The target was a DUF3467 domain-containing protein from Bacillaceae.

Target sequence: MAIEQLDLRVSGVDFTYANGNIDVIRLRFNVTDPTNEINASGRVQVSQEEYFSSQGLVALADLARDKLIERLEGSKEEPEAE

Starting nanobody, numbered sequentially along the chain: QVQLVESGGGSVQAGGSLRLSCAASGSIRVFYMMGWYRQAPGKQRELVAAIYKYRATFYADFVKGRFTISRDNAKNTVYLQMNSLKPEDTAVYYCKASSSYDSLSEDGYLYWGQGTQVTVSS

Folding the sequences together gives this model.
Amino acid sequence: MAIEQLDLRVSGVDFTYANGNIDVIRLRFNVTDPTNEINASGRVQVSQEEYFSSQGLVALADLARDKLIERLEGSKEEPEAE
Amino acid sequence: QVQLVESGGGSVQAGGSLRLSCAASGSIRVFYMMGWYRQAPGKQRELVAAIYKYRATFYADFVKGRFTISRDNAKNTVYLQMNSLKPEDTAVYYCKASSSYDSLSEDGYLYWGQGTQVTVSS
């Protein structure tokens, strides 16, 4: 491979319920590191629209990756001139 | 003061193509999510396609294979390439943008465009 990218996969989905309706949907994820240096896992929250509009685990993994990156970089907005 | 302005709608015969564009003004911030929804008369507004800042994309089942969503983060613009159009695709198409990855708690950062009519005649 030309780049040692991390591989993020969805390993499960958790639902919580309130008053008989779905309340929170969380995707469980794991990261595989081809260099064997990073071992990471976690959960990200998704909306019902995001979950039910996706067409399988690859699409959900892409979404979880997007949410993880936003958590890592979102509070810095973008690299601006300092 | 964010405004979303759609363009590219119009009338086309079945089998034709259209390209929708939606540009955000009043903010330089890169939106976390941008997407397209549609509403036909007498029906509820429904998701057509969505694209996220870091490349995740979603398509409704009825659209898969015919439409392609893309975005230009530098221009804060989202596009929908619509091919092989069917009369069933006739609707007003709305642009949506969100600045928050947490859609449950930040409704004040959700923006909608005014809509653009797409009409597909048989």

All structures and effects described here were computed, and none was measured by experiment.

## Trial 1: R55 and F58

With R55->G and F58->I in CDR2, computed binding fell sharply. The binder's R55 had only grazed target R65 and D66, whereas its F58 had rested against target S54, A59 and L63. The variant could not be placed reliably. Losing the aromatic ring may have mattered, but this trial did not separate the substitutions.

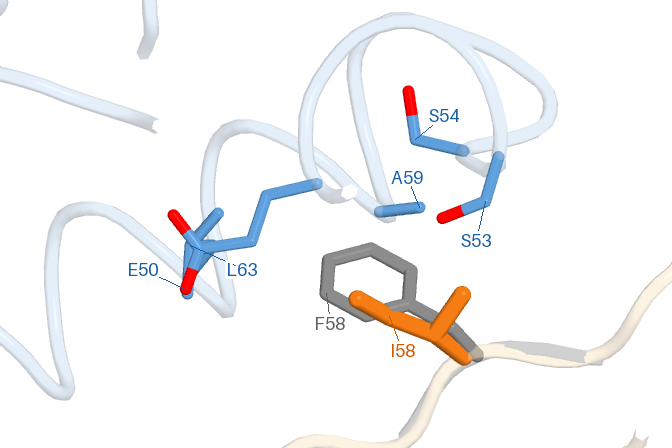
F58->I overlaid on the earlier pose near target S54, A59 and L63, with the old side chain gray, the new one orange and target residues blue. Throughout, dashed lines are the polar contacts of just the one model drawn; the text counts only contacts that most of the models share.

## Trial 2: F58

F58->K, also made in the starting design, left the modelled interaction far weaker. No dependable binding mode emerged. A flexible, charged lysine was probably a poor replacement for a ring that had covered the target's nonpolar A59 and L63.

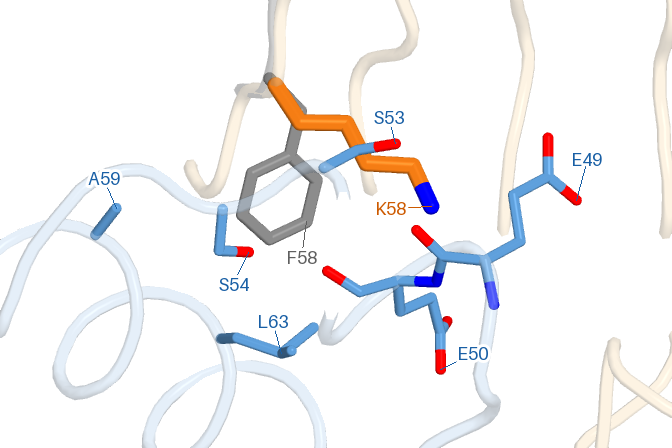
F58->K with target S54, A59 and L63.

## Trial 3: S103

The CDR3 substitution S103->Y was expected to give a much weaker binder. The serine had made only glancing contact with target S47, and the tyrosine variant had no trustworthy placement, so the contacts did not explain the loss.

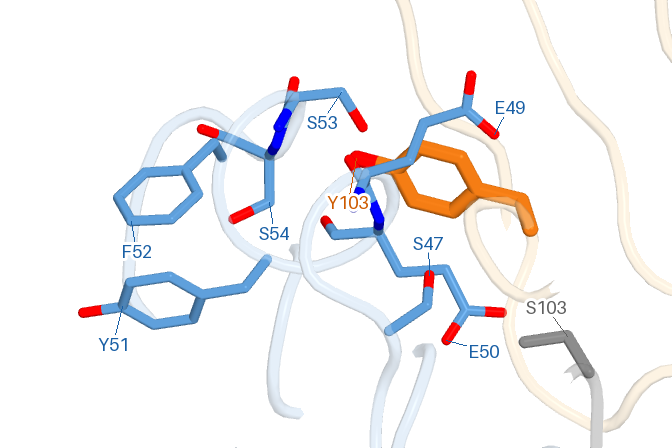
S103->Y overlaid on the earlier pose near target S47 and E50.

## Trial 4: M33, K53 and R55

M33->R in CDR1 was combined with K53->R and R55->G in CDR2, and computed binding went up. Where methionine had lacked a steady partner, R33 formed a salt bridge with target E49, which lost its bridge to binder K96. R53 preserved the lysine's salt bridge with target E70, and G55 made a backbone hydrogen bond to target D66.

Arginines and backbone amides both suit carboxylates, although no single substitution could be credited. All three entered the working design. Since glycine was accommodated here, F58->I became the likelier cause of the loss in trial 1.

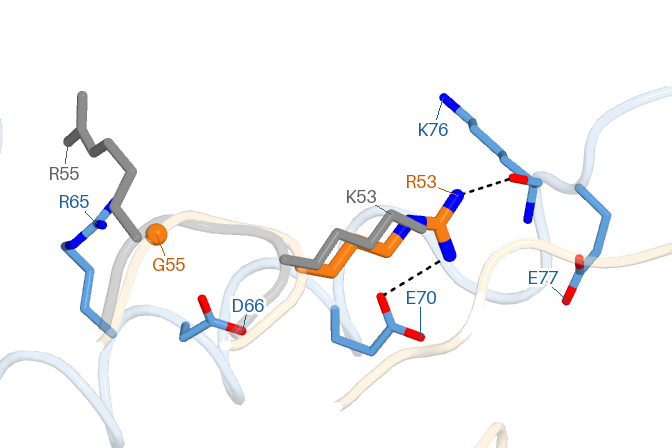
K53->R and R55->G with target R65, D66 and E70.

## Trial 5: I28, Y32 and Y101

After I28->N and Y32->Q in CDR1 and Y101->Q in CDR3, the modelled interaction got weaker. N28 settled against target E80. Q32 retained the tyrosine's hydrogen bond to target D66 and its contact with E70, but no longer lay against D66 or engaged K67. Binder Y101 had covered target K67, E70 and R71, while Q101 found no lasting partner. The binder's R53 also lost its salt bridge.

Rings may cover the hydrocarbon stems of these charged target residues better than glutamine can, though the individual effects were unresolved.

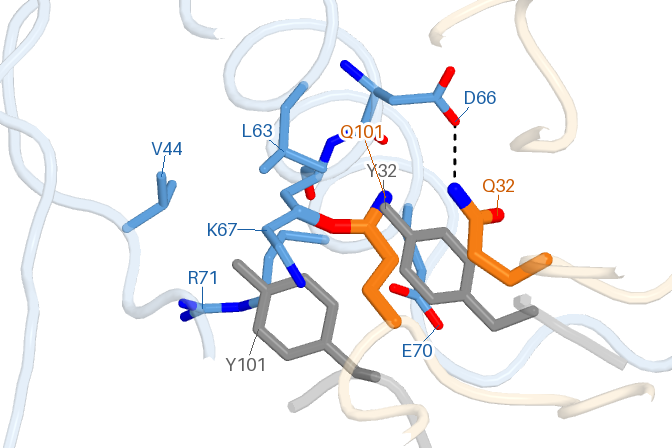
Y32->Q and Y101->Q with target D66, K67, E70 and R71.

## Trial 6: R53

Computed binding dropped steeply with R53->E. The arginine had paired with target E70, and the variant had no credible pose. Since lysine and arginine had both made this bridge, repulsion between like charges was a plausible explanation.

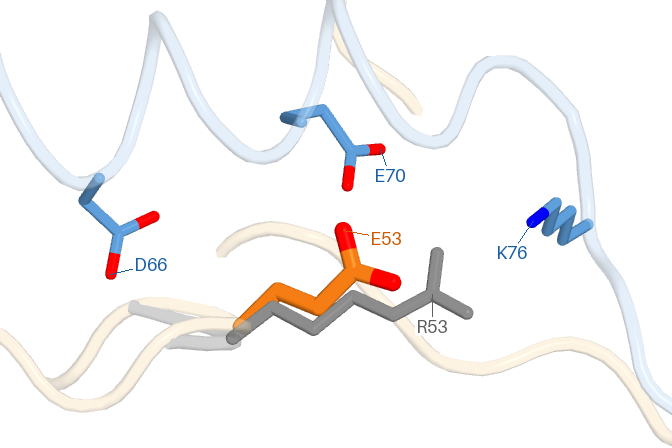
R53->E overlaid on the earlier pose near target D66 and E70.

## Trial 7: Y54

Y54->L in CDR2 made the modelled interaction much weaker. The tyrosine had lain along the target helix at D66, I69, E70 and E73, with a backbone hydrogen bond to D66. The leucine variant could not be positioned with confidence, suggesting that this surface needed more than a hydrophobic side chain.

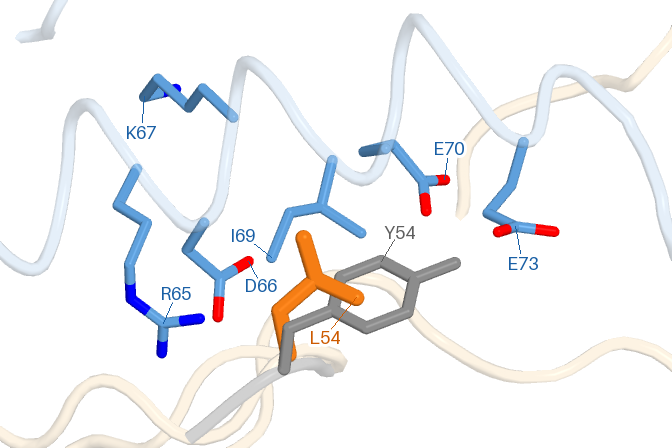
Y54->L overlaid on the earlier pose beside target D66, I69, E70 and E73.

## Trial 8: Y54, F58 and L104

A variant carrying Y54->I, F58->Y and L104->Y was expected to be a far weaker binder. Its placement was uncertain. Both CDR2 rings had been well engaged, and L104 in CDR3 had leaned on target Q45. Isoleucine may have shared leucine's shortcoming at position 54, so neither new tyrosine could be judged separately.

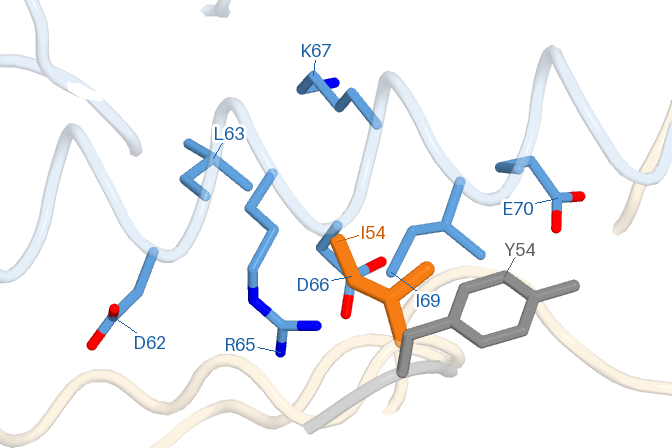
Y54->I overlaid on the earlier pose near target D66, I69 and E70.

## Trial 9: Y54 and F58

Pairing Y54->P with F58->D sent computed binding far down. No convincing complex remained. Proline removed both the aromatic ring and the backbone NH beside target D66, while aspartate put a charge where phenylalanine had met target L63. Either could have been responsible.

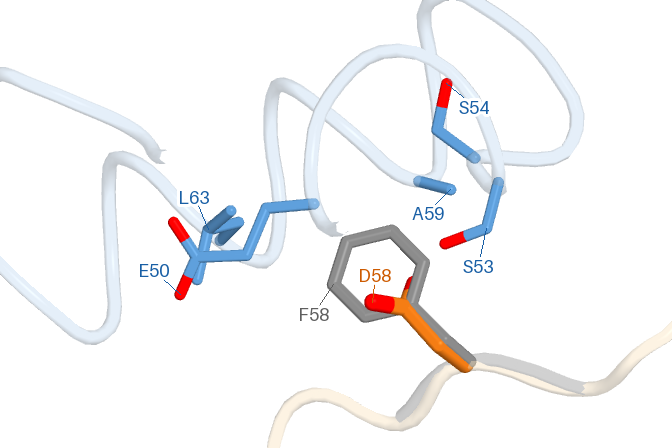
F58->D overlaid on the earlier pose near target A59 and L63.

## Trial 10: V30

With V30->S in CDR1, the modelled interaction got stronger. The valine had made a backbone hydrogen bond to target E77, in a loop, whereas serine had no persistent contact. The contacts therefore left the gain unexplained. S30 joined the working design.

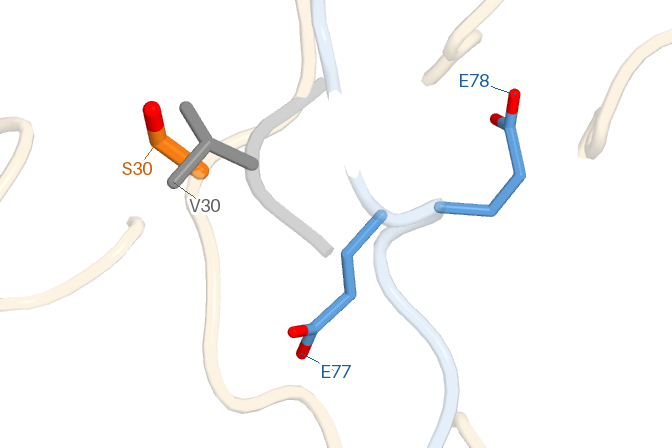
V30->S with target E77 and E78.

## Trial 11: D102

D102->E in CDR3 left computed binding essentially unchanged. Aspartate had merely brushed target Q45, and the longer glutamate held no steady contact, as might be expected at the edge of an interface. The working design kept D102.

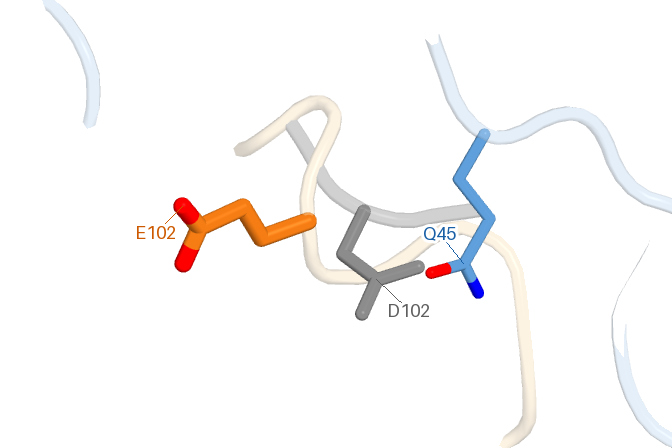
D102->E with target Q45.

## Trial 12: F31 and Y54

F31->L in CDR1, together with Y54->K, weakened the modelled interaction greatly. Binder F31 had no regular target partner, while Y54 had covered target D66, I69 and E70. The variant's pose was unresolved, but trial 7 made the missing tyrosine the likelier cause.

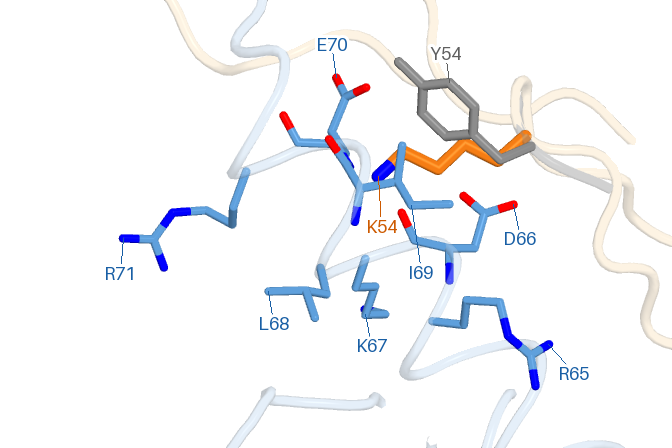
Y54->K overlaid on the earlier pose near target D66, I69 and E70.

## Trial 13: Y52 and F58

The CDR2 pair Y52->N and F58->H was expected to yield a much weaker binder. Y52 had hydrogen-bonded to target E50 and pressed against E50, L63 and D66. Binder F58 had also reached target E50 and L63, along with S53 and S54. No reliable pose was found, perhaps because smaller, more polar side chains covered this shared patch poorly.

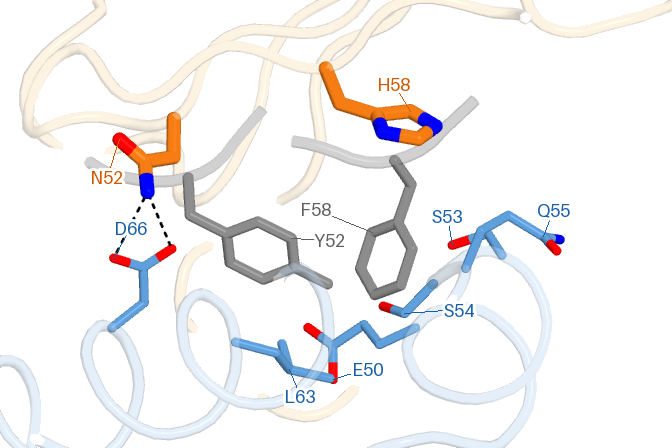
Y52->N and F58->H with target E50, L63 and D66.

## Trial 14: G26 and Y101

Computed binding went down with G26->L in CDR1 and Y101->I in CDR3. Neither residue at position 26 engaged the target steadily. I101 kept the tyrosine's contacts with target K67, E70 and R71 and added a backbone hydrogen bond to K67. Elsewhere, binder R33 gained a salt bridge to target E50 and binder Y54 a hydrogen bond to target E70, while binder A56 lost touch with target D62. These mixed changes did not readily account for the decline.

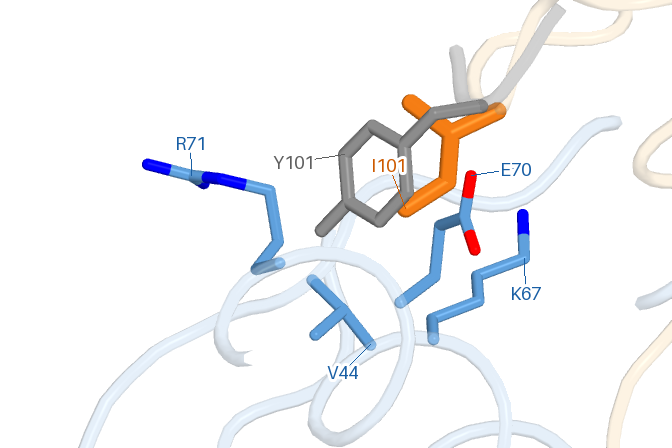
Y101->I with target K67, E70 and R71.

## Trial 15: Y52

Y52->R alone produced a large fall in computed binding. Arginine might have seemed a match for the tyrosine's acidic partners, target E50 and D66, yet no well-defined complex resulted. The ring's fit against these residues and target L63 probably mattered more than charge complementarity.

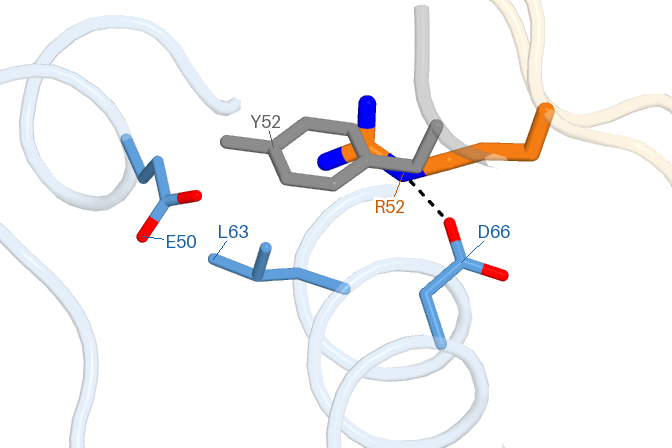
Y52->R with target E50, L63 and D66.

## Trial 16: Y59, Y101 and L104

When Y59->E in CDR2 accompanied Y101->F and L104->Y, the modelled interaction became far weaker. The binder shifted on the target. Y59 had skimmed target S53 and Q55, and E59 skimmed only Q55. F101 left target K67, E70 and R71 for a backbone hydrogen bond to S75. Position 104 exchanged a faint contact with target Q45 for packing and a hydrogen bond at R71. The new contacts apparently did not compensate for the displacement.

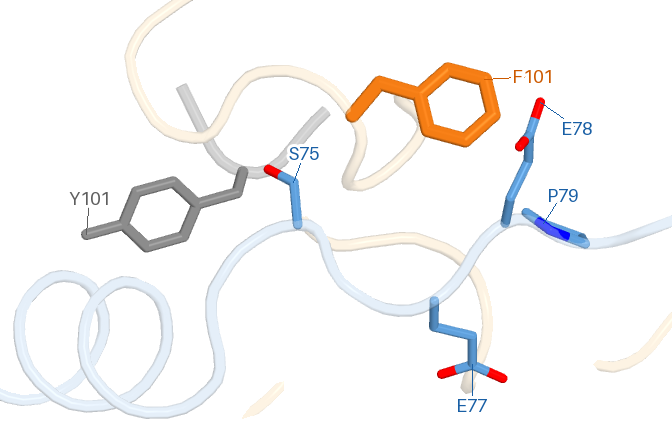
Y101->F near target S75 and E77, with the old binder overlaid on the new pose.

## Trial 17: S100 and S103

With S100->Y and S103->Y in CDR3, the design was expected to be a stronger binder. S100 had lacked a stable contact, but Y100 lay across target K67, E70 and R71, taking over the latter two from binder Y101. Y103 kept the serine's hydrogen bonds to target E50 and K67 and rested on E50 instead of S47. Binder R33 gained a salt bridge to target E50, Y54 a hydrogen bond to target E70, and F58 a contact with target L60.

Both substitutions entered the working design. S103->Y had fared badly alone in trial 3, so its effect probably depended on Y100 or on the substitutions adopted in between.

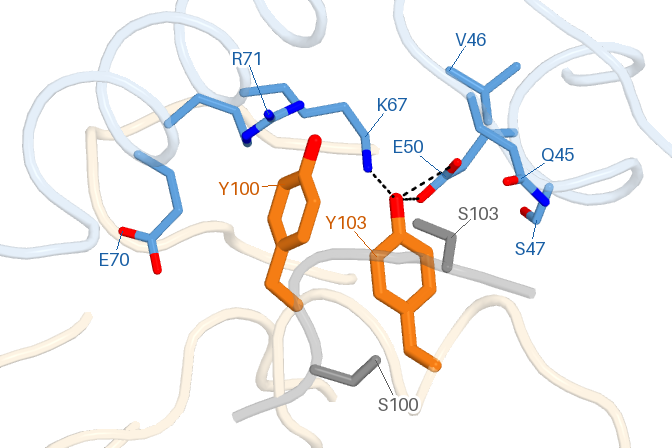
S100->Y and S103->Y with target E50, K67, E70 and R71.

## Trial 18: Y59

Y59->D lowered computed binding severely. The tyrosine had made a backbone hydrogen bond to target Q55, and the variant could not be placed securely. A backbone contact alone did not explain this sensitivity. The ring may have supported CDR2, or an acid may have been unwelcome here, either of which would also fit trial 16.

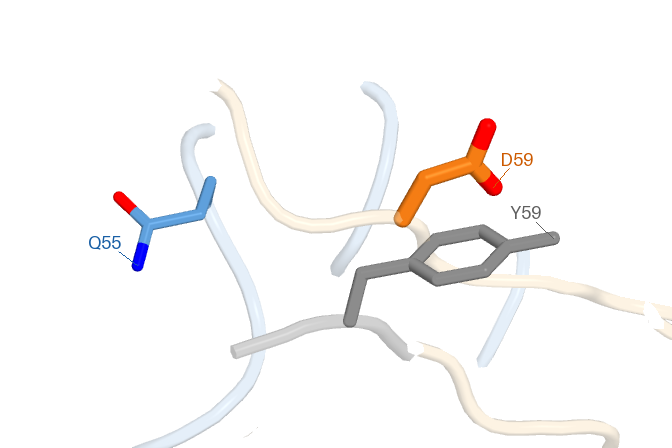
Y59->D with target Q55.

## The resulting design

The best design came from trial 17 and carried V30->S, M33->R, K53->R, R55->G, S100->Y and S103->Y. It was expected to be a far stronger binder than the start, with moderate confidence in its predicted interface.

Final sequence: QVQLVESGGGSVQAGGSLRLSCAASGSIRSFYRMGWYRQAPGKQRELVAAIYRYGATFYADFVKGRFTISRDNAKNTVYLQMNSLKPEDTAVYYCKASSYYDYLSEDGYLYWGQGTQVTVSS

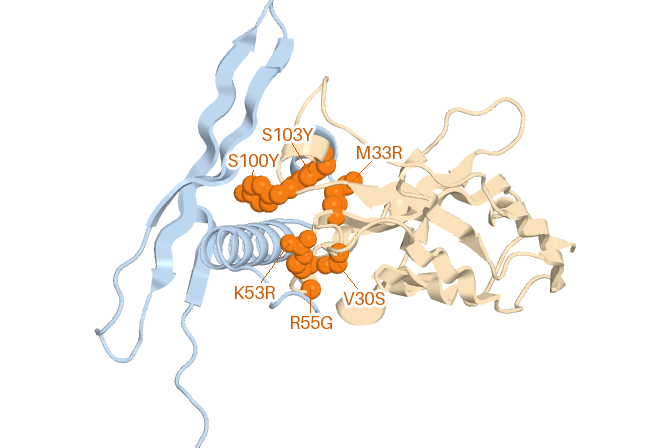
The whole final complex, with the target pale blue, the binder pale orange and side chains that differ from the start as orange spheres.

The predictions favored aromatic side chains against the target's helices. Single substitutions gave the clearest support to binder Y52 and F58, around target E50 and L63, and to binder Y54, along target D66, I69 and E70. Tyrosines at binder positions 32, 100, 101 and 103 were favored only on evidence from combined substitutions.

They also favored positive charge at binder position 53, facing target E70. Arginine at 33, facing target E49 and E50, and glycine at 55, beside target D66, belonged to a favorable combination, while serine at 30 helped without a steady contact.

The changes to avoid were aliphatic or charged replacements for the central CDR2 rings and acids at binder positions 53 and 59. Even beside acidic target residues, the predictions preferred a well-seated ring to an added positive charge.